The surface covered here belongs to a hydrogenase maturation protease from Pseudomonadota. It takes in a short helix bearing both hydrophobic and acidic side chains, part of another helix, and nearby loops. The binder is a 72-residue miniprotein of helices and strands. All structures and binding outcomes below are computed rather than measured.

Target sequence: MPLPPVLVLACGNPSRGDDALGPLLLERLQNWLDGAGLAAGFELIGDFQLQIEHALDLVGRHLVLFIDAGEQTAAPYVFRQARAAGAGAASPSTHALSPEAVLAVLPRIDHEAPPPAFVLCVRGESFALGEGLSAAASSHADAAFELLQFLCRAAERDVWLTRLGAGE

Starting binder: PEIKSTVEIPASEFVGYLPELFEKLREVREENKDRPGARARVFHTPLDGGRRVRIRLLLFDNAEDVEEYRNQ

Computed backbone of the complex, before any changes:
């Protein structure tokens, strides 16, 4: 099978309240892509947190979208570009990695230019273990999902660049 | 989980080891491409006060087993 040109990588712990936003959005997006007949262009990957091995999933992609939740994020969400962090970001002392840290690994393992990468960070209100999704986070997820549908209908770097700052 | 590789190196050599580590990761993923639930994951443990690091490549049956292992 050919490598899907777009990677969507969502992180979050579904057992910790609004940290379920990433996994939730990924599940909704998969269902929608299937129904819209767009699924072949996308690979969707979920995990609890970013780790160094995720850099391998970025190899060969035309576009990358990271999705997560943030308590400090402006509501309903922030859509921004990610660029590789500096040389120390890939050190063995790094626990969970940022999107920028994962991107910083790529030059060590791949000869191709890194793909354009973007982050959708959705505002969460509470991240307590055992909680369900808050009503506010559910509303923020709905807004973020409208953006996801737009982005995936026109999965091109230049189109995604026109949406930087959406939701703010 | 199945141990696919273990090395112990000076921490200063970690970045230089990444190409070799990722070649092993590619091999493990290719060997298990028919197992979509499987997860190959890298773990590192500081040794000798952080001057050295043990790096293991582990193969798990599923993502939940990875998280269970990580929380031990």
């Amino acid at each position: 099978m050919p490598l899907p040109p777009v990677l969507v990588l969502a992180c979050g712990n579904p057992s910790r309240g609004d940290d379920a936003l990433g996994p939730l959005l990924l599940e909704r997006l998969q269902n929608w892509l299937d129904g819209a007949g767009l699924a072949a262009g996308f690979e969707l990957i979920g995990d609890f947190q970013l780790q160094i091995e995720h850099a391998l999933d970025l190899v060969g992609r035309h576009l990358v979208l990271f999705i997560d939740a943030g308590e400090q994020t402006a509501a309903p969400y922030v859509f921004r570009q990610a660029r590789a962090a500096g040389a120390g970001a890939a050190s063995p002392s790094t626990h969970a990695l940022s999107p920028e840290a994962v991107l910083a690994v790529l030059p060590r393992i791949d000869h191709e230019a890194p793909p354009p990468a973007f982050v959708l960070c959705v505002r969460g209100e509470s991240f307590a273990l055992g909680e369900g999704l808050s009503a506010a986070a559910s509303s923020h997820a709905d807004a973020a999902f409208e953006l996801l549908q737009f982005l995936c209908r026109a999965a091109e770097r230049d189109v995604w660049l026109t949406r930087l700052g959406a939701g703010e | 989980p199945e141990i696919k590789s273990t090395v112990e190196i000076p921490a200063s050599e970690f970045v230089g080891y990444l190409p070799e580590l990722f070649e092993k990761l590619r091999e493990v993923r290719e060997e298990n491409k028919d197992r979509p639930g499987a997860r190959a994951r890298v773990f590192h443990t500081p040794l000798d006060g952080g001057r050295r690091v043990r790096i293991r490549l582990l193969l798990f049956d599923n993502a939940e087993d990875v998280e269970e292992y990580r929380n031990q």

Initially, the binder's first helix sets Phe22 among target residues Ile52, Glu53, Ala55, Leu56, Val105 and Ile109, with Leu25, Arg26 and Arg29 also against Leu56. Its second strand runs past the target's Asp47, Glu53 and Pro92, and its second helix meets Phe48 and Gln51. Each step is compared with the parent, the best design so far.

R41K makes predicted binding stronger. On the second strand, lysine keeps arginine's salt bridges to target Asp47 and Glu53. New hydrogen bonds appear nearby, from the backbone of binder Val42 to Glu53 and from binder His44 to the backbone of Thr94. The slimmer cation may let the strand settle better. This variant becomes the parent.

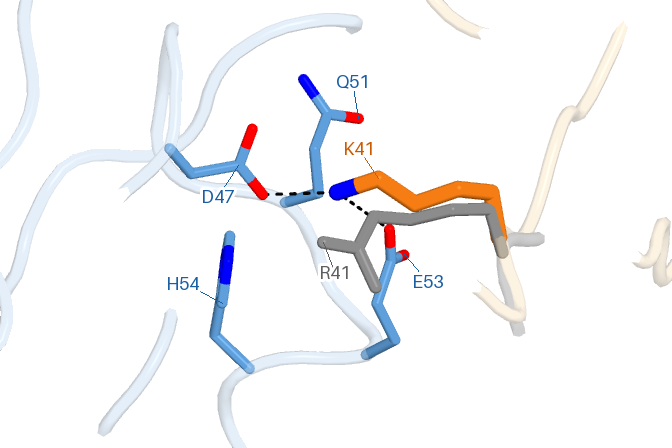
R41K beside target Asp47, Gln51, Glu53 and His54, with the old side chain gray, the new one orange and target residues blue. Here and below, any dashes link polar atoms that lie close in one sampled model; the text goes by what most predictions agree on, which may be fewer bonds.

With A11T/V42I/H44L, predicted binding is stronger again. Binder Thr11, in the first helix, rests on target Pro92, which alanine only grazed. Ile42 keeps valine's contacts with Ile52 and Glu53, while Leu44 stays on Pro92 but gives up histidine's hydrogen bonds to that loop. Elsewhere, the second helix gains contacts with Phe48 and Gln49, binder Leu18 leaves Ile52, and Arg26 loses a hydrogen bond to the Ile109 backbone. Better packing may outweigh the losses, though no single change can be credited. All three carry forward.

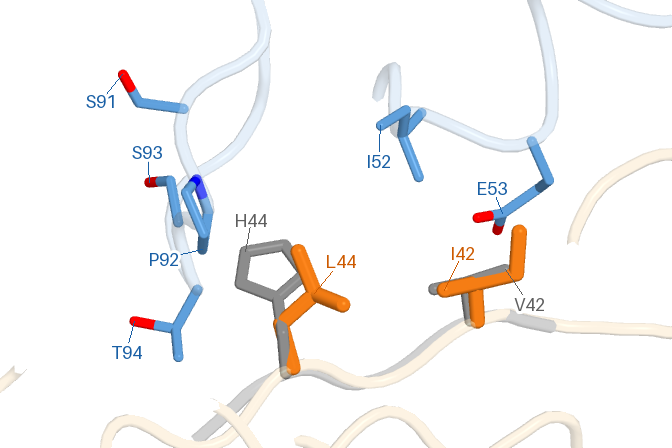
H44L and V42I near target Ile52, Glu53 and Ser91 through Thr94.

The reversal K41R gives weaker predicted binding. Arginine pairs with target Asp47 and Glu53 just as lysine does, so the contacts do not explain the difference. Still, the preference for lysine holds in both backgrounds, and Lys41 stays.

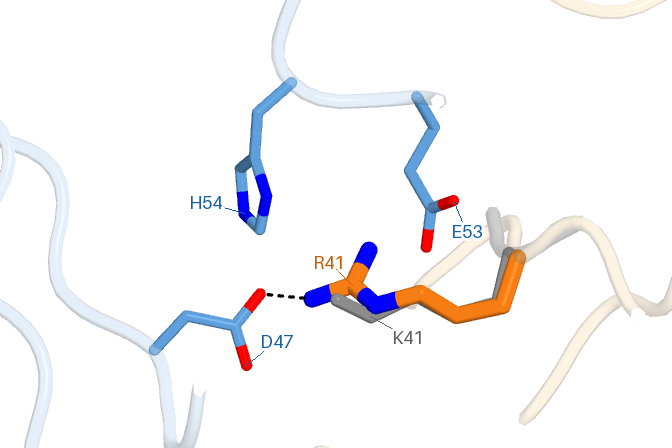
K41R with target Asp47, Glu53 and His54.

R56E leaves predicted binding about the same. This position on the binder's third strand has no lasting contact with the target under either charge, which probably explains the tolerance. The parent is kept.

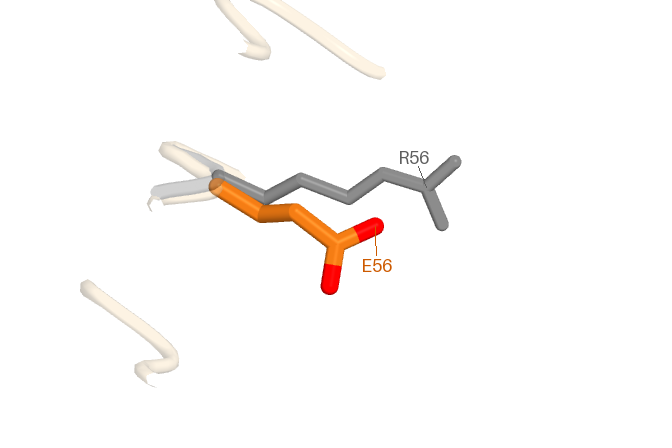
R56E, with no target residue close enough to draw.

Predicted binding is similarly unmoved by I3V/T11V/E27A. Binder positions 3 and 27 stay clear of the target, and Val11 covers Pro92 as threonine did, suggesting that the hydroxyl is dispensable. Binder Glu67 comes near the like-charged Asp47 at no evident net cost. These changes are not retained.

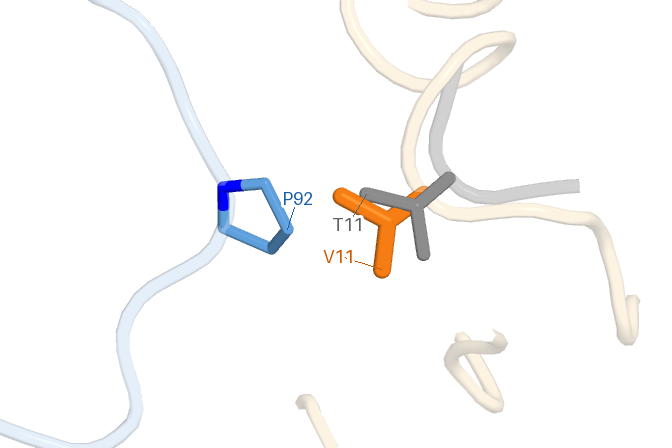
T11V beside target Pro92.

P19E/F22K/V53D makes predicted binding far weaker, and the binder adopts a different pose. Lys22 leaves most of the hydrophobic patch that phenylalanine covered, instead touching target Val59 and Ile109, hydrogen bonding to the Ile109 backbone and pairing with Asp110. Asp53, on the binder's third strand, loses valine's contact with Pro92, and position 19 remains peripheral. Putting charges on nonpolar surfaces is a likely cause, but the blame cannot be divided. The parent stands.

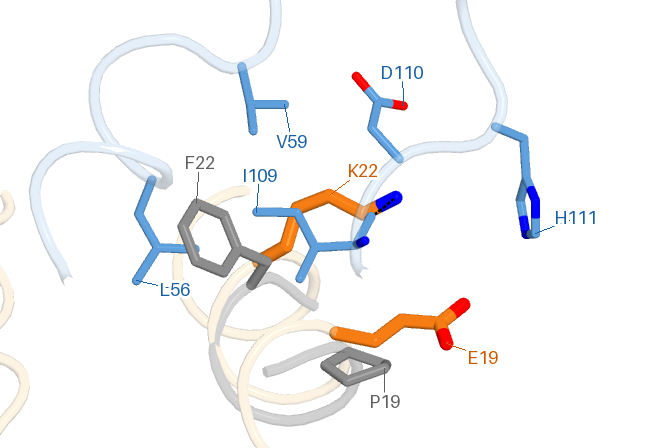
F22K and P19E near target Leu56, Val59, Ile109, Asp110 and His111, with the old binder laid onto the new pose.

V15A/V66A/E68R yields stronger predicted binding. Ala15, in the first helix, still meets target Arg108 but no longer reaches Ala90. Positions 66 and 68 make no steady target contact, yet their helix engages further: binder Glu64 lies against Phe48 and Glu67 hydrogen bonds to Gln49, which Arg70 releases. The benefit may be indirect, through how this helix sits. The three changes together form the new parent.

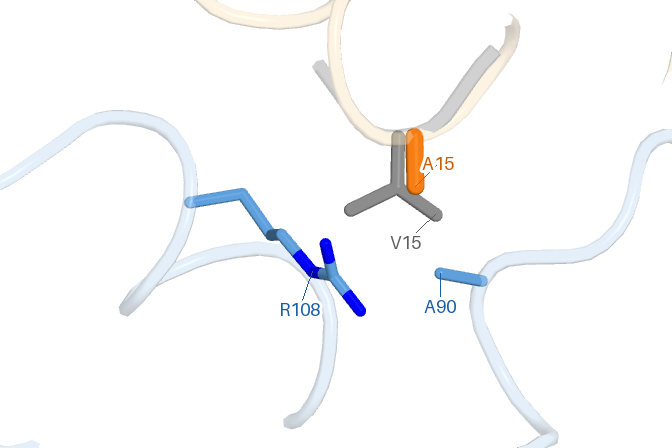
V15A with target Ala90 and Arg108.

After T11V/A15E/G37D, predicted binding is essentially unchanged. Binder Glu15 adds a salt bridge to target Arg108, Val11 stays on Pro92, and the loop residue Asp37 remains off the interface. An ion pair near the edge may only repay the cost of shedding water. Nothing is carried forward.

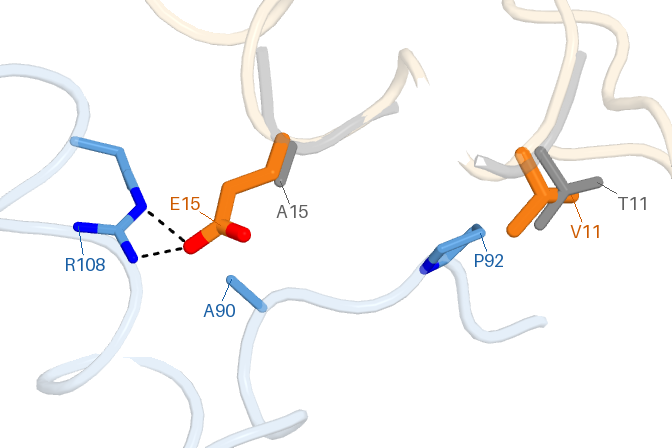
A15E and T11V near target Ala90, Pro92 and Arg108.

R26A/I42W/E67L results in much weaker predicted binding. Binder Ala26 hardly reaches target Leu56, Trp42 keeps its backbone hydrogen bond to Glu53 but loses Ile52, and Leu67 cannot hydrogen bond to Gln49. Lys41 also loses its salt bridge to Glu53, and Arg70 leaves Gln51. The bulky indole may disturb the strand, although it is not tested alone. The variant is dropped.

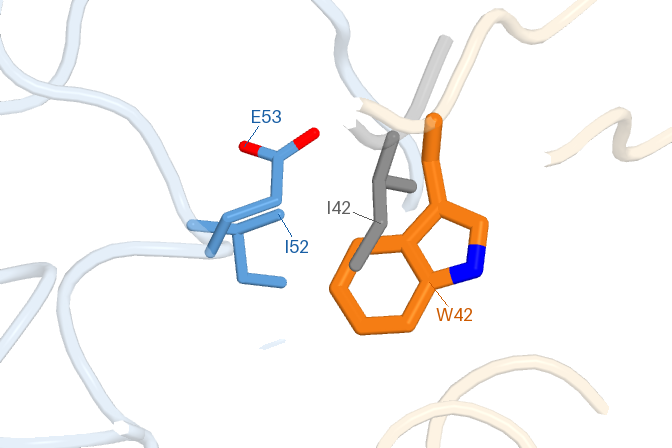
I42W against target Ile52 and Glu53.

E67Q has no clear effect on predicted binding. Like glutamate, glutamine lies on target Phe48 and hydrogen bonds to Gln49, so the charge seems unnecessary. The parent keeps Glu67.

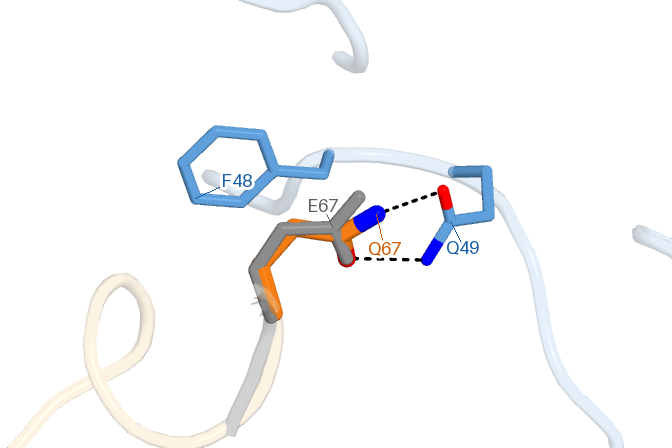
E67Q with target Phe48 and Gln49.

L25K alone makes predicted binding far weaker. Leucine in the first helix touches target Glu53 and Leu56, whereas lysine keeps only Glu53 and forms no salt bridge with it. Its neighbors loosen too: binder Phe22 loses Ala55, Arg26 loses Leu56, and Arg29 loses its hydrogen bond to the Glu53 backbone. Leucine apparently helps seat this whole stretch of helix, and it stays.

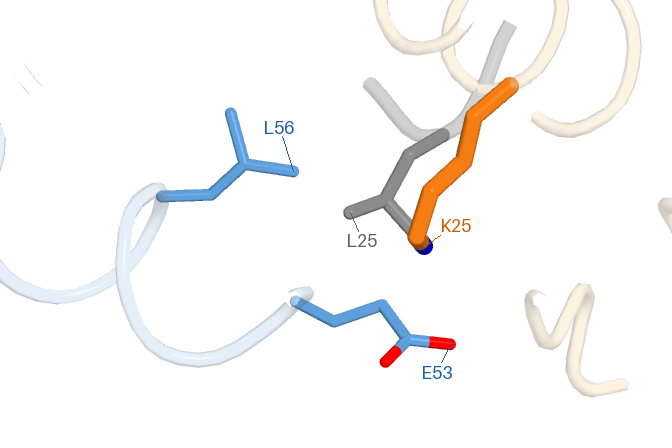
L25K beside target Glu53 and Leu56.

For F22K/K41N/V53Y, predicted binding is again far weaker, and no placement of the binder is reliable enough to read contacts from. The changes remove the aromatic ring from the hydrophobic patch and the cation from target Asp47 and Glu53, and enlarge a side chain facing Pro92. Any of these could contribute. The parent remains.

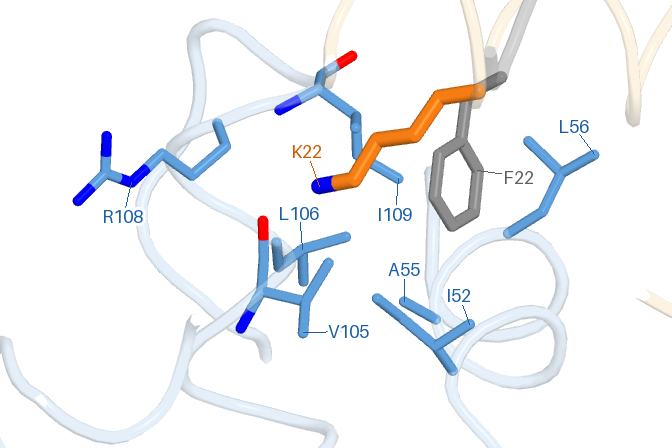
F22K near target Ile52, Ala55, Leu56, Val105 and Ile109, with the variant laid onto the earlier design's pose.

L44I keeps predicted binding roughly level. Leucine lies on target Pro92, while isoleucine only brushes Pro92, Ser93 and Thr94. Close packing from this position seems to matter little, and Leu44 is retained.

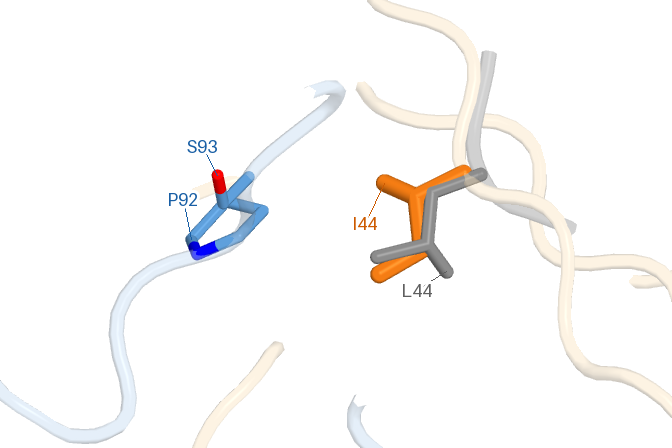
L44I by target Pro92 and Ser93.

Predicted binding also holds steady with P19T. Threonine hydrogen bonds to the backbone of target Arg108, a residue that proline only skims. A bond at the rim may simply replace one to water. The change is not adopted.

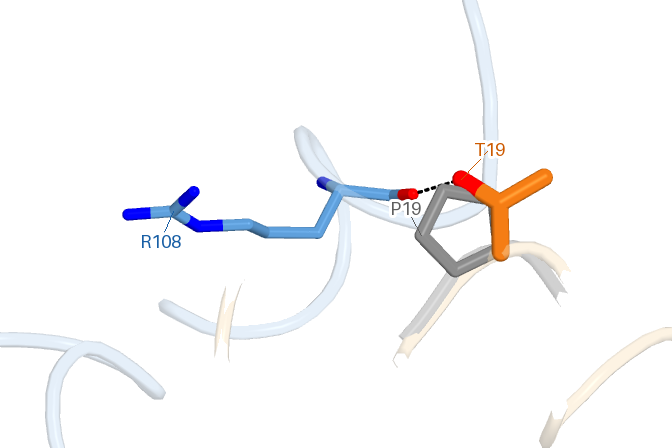
P19T next to target Arg108.

L44D makes little difference to predicted binding. Aspartate still touches target Pro92, and binder Leu18 regains Ile52. Tolerance of a charge suggests that position 44 is partly exposed, and argues against crediting leucine's hydrophobicity for the earlier gain. The parent is unchanged.

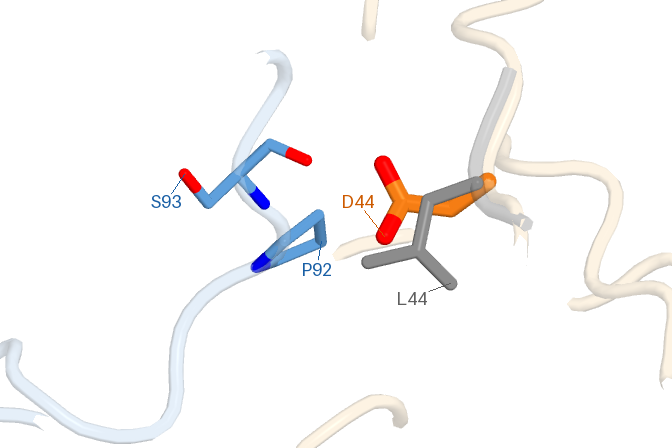
L44D by target Pro92 and Ser93.

With R26D, predicted binding stays about where it was, although aspartate largely gives up arginine's contact with target Leu56. Arg26 is kept but appears dispensable, which points suspicion for the R26A/I42W/E67L result toward the other two changes.

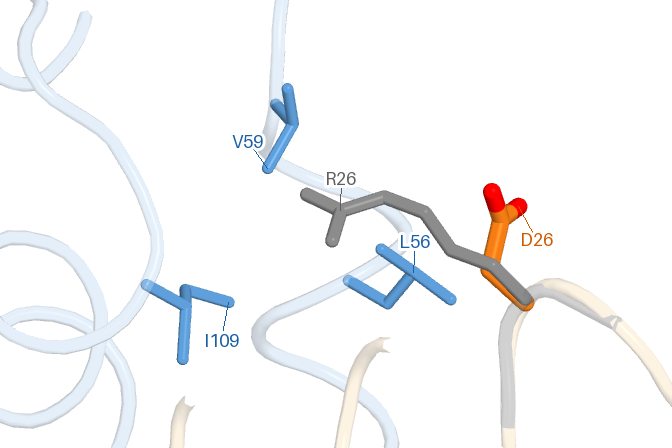
R26D near target Leu56, Val59 and Ile109.

L25W/R29I/V53W leads to much weaker predicted binding. Binder Trp25 touches target Leu56 but not Glu53, and Ile29 loses all of arginine's contacts, including the salt bridge to Asp57. Trp53 spreads over Pro92 and Ser93, and Arg70 gains a hydrogen bond to Gln51, but Phe22 loses Ala55, Arg26 loses Leu56 and Lys41 loses Asp47. Crowding and lost polar contacts are both plausible causes. The variant is set aside.

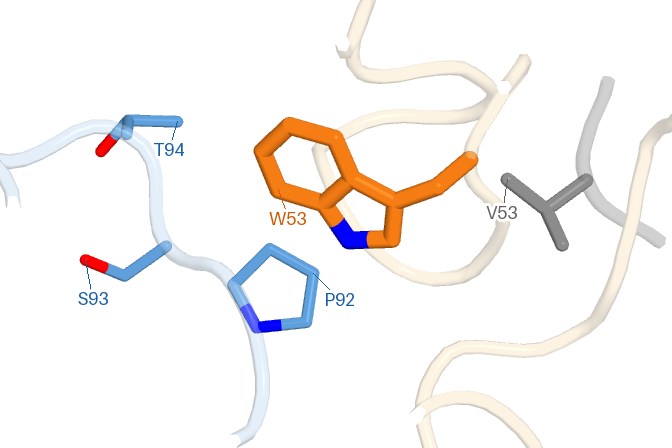
V53W against target Pro92, Ser93 and Thr94.

K41E makes predicted binding weaker. Salt bridges give way to an acid placed beside target Asp47 and Glu53, and the binder's Glu64 loses Phe48 while Glu67 loses its hydrogen bond to Gln49. Repulsion is the natural reading, and Lys41 is kept.

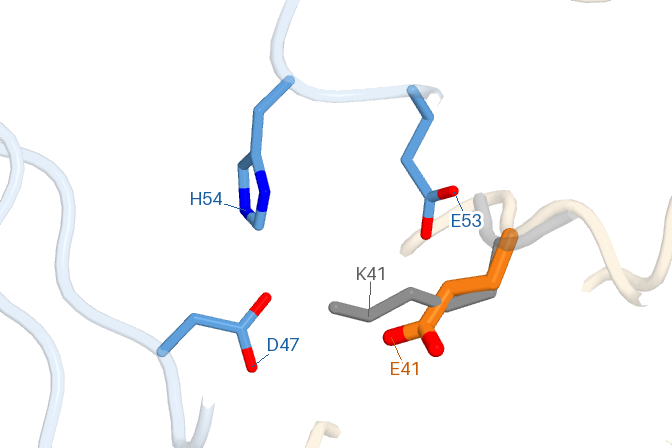
K41E with target Asp47, Glu53 and His54.

The best design overall carries A11T/V15A/R41K/V42I/H44L/V66A/E68R. Its predicted binding is far stronger than that of the starting binder, and its interface is modelled with confidence.

Final binder: PEIKSTVEIPTSEFAGYLPELFEKLREVREENKDRPGARAKIFLTPLDGGRRVRIRLLLFDNAEDAERYRNQ

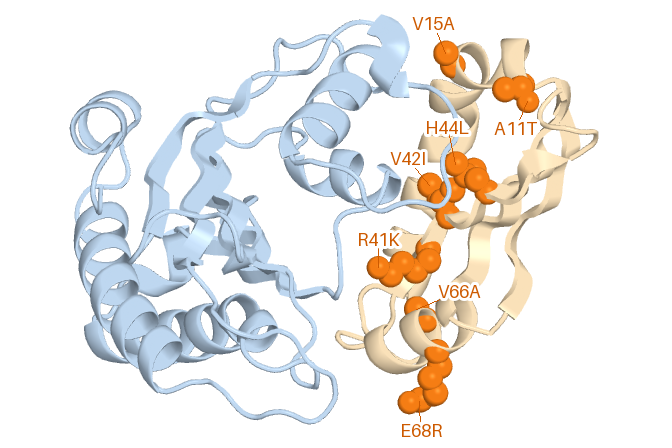
The whole final complex, with the target pale blue, the binder pale orange and side chains that differ from the start as orange spheres.

The predictions favor a binder that covers the target's hydrophobic patch around Ile52, Leu56, Val105 and Ile109 with nonpolar side chains, here Phe22 and Leu25, supported by Phe14 and Ile42 on Ile52. They favor cations facing the acids: lysine, ahead of arginine or glutamate, at binder position 41 for Asp47 and Glu53, and probably Arg29 for Asp57. Compact side chains such as Thr11 and Val53 suit Pro92, and either glutamate or glutamine at position 67 serves Phe48 and Gln49.

Binder positions 19, 26 and 44 are forgiving, and extra polar bonds to target Arg108 bring no clear predicted gain. The clearest changes to avoid are lysine at 25 and an acid at 41. Lysine at 22, tryptophan at 25 or 42, loss of Arg29, and charge or bulk at 53 also look unfavorable, though each is seen only alongside other changes.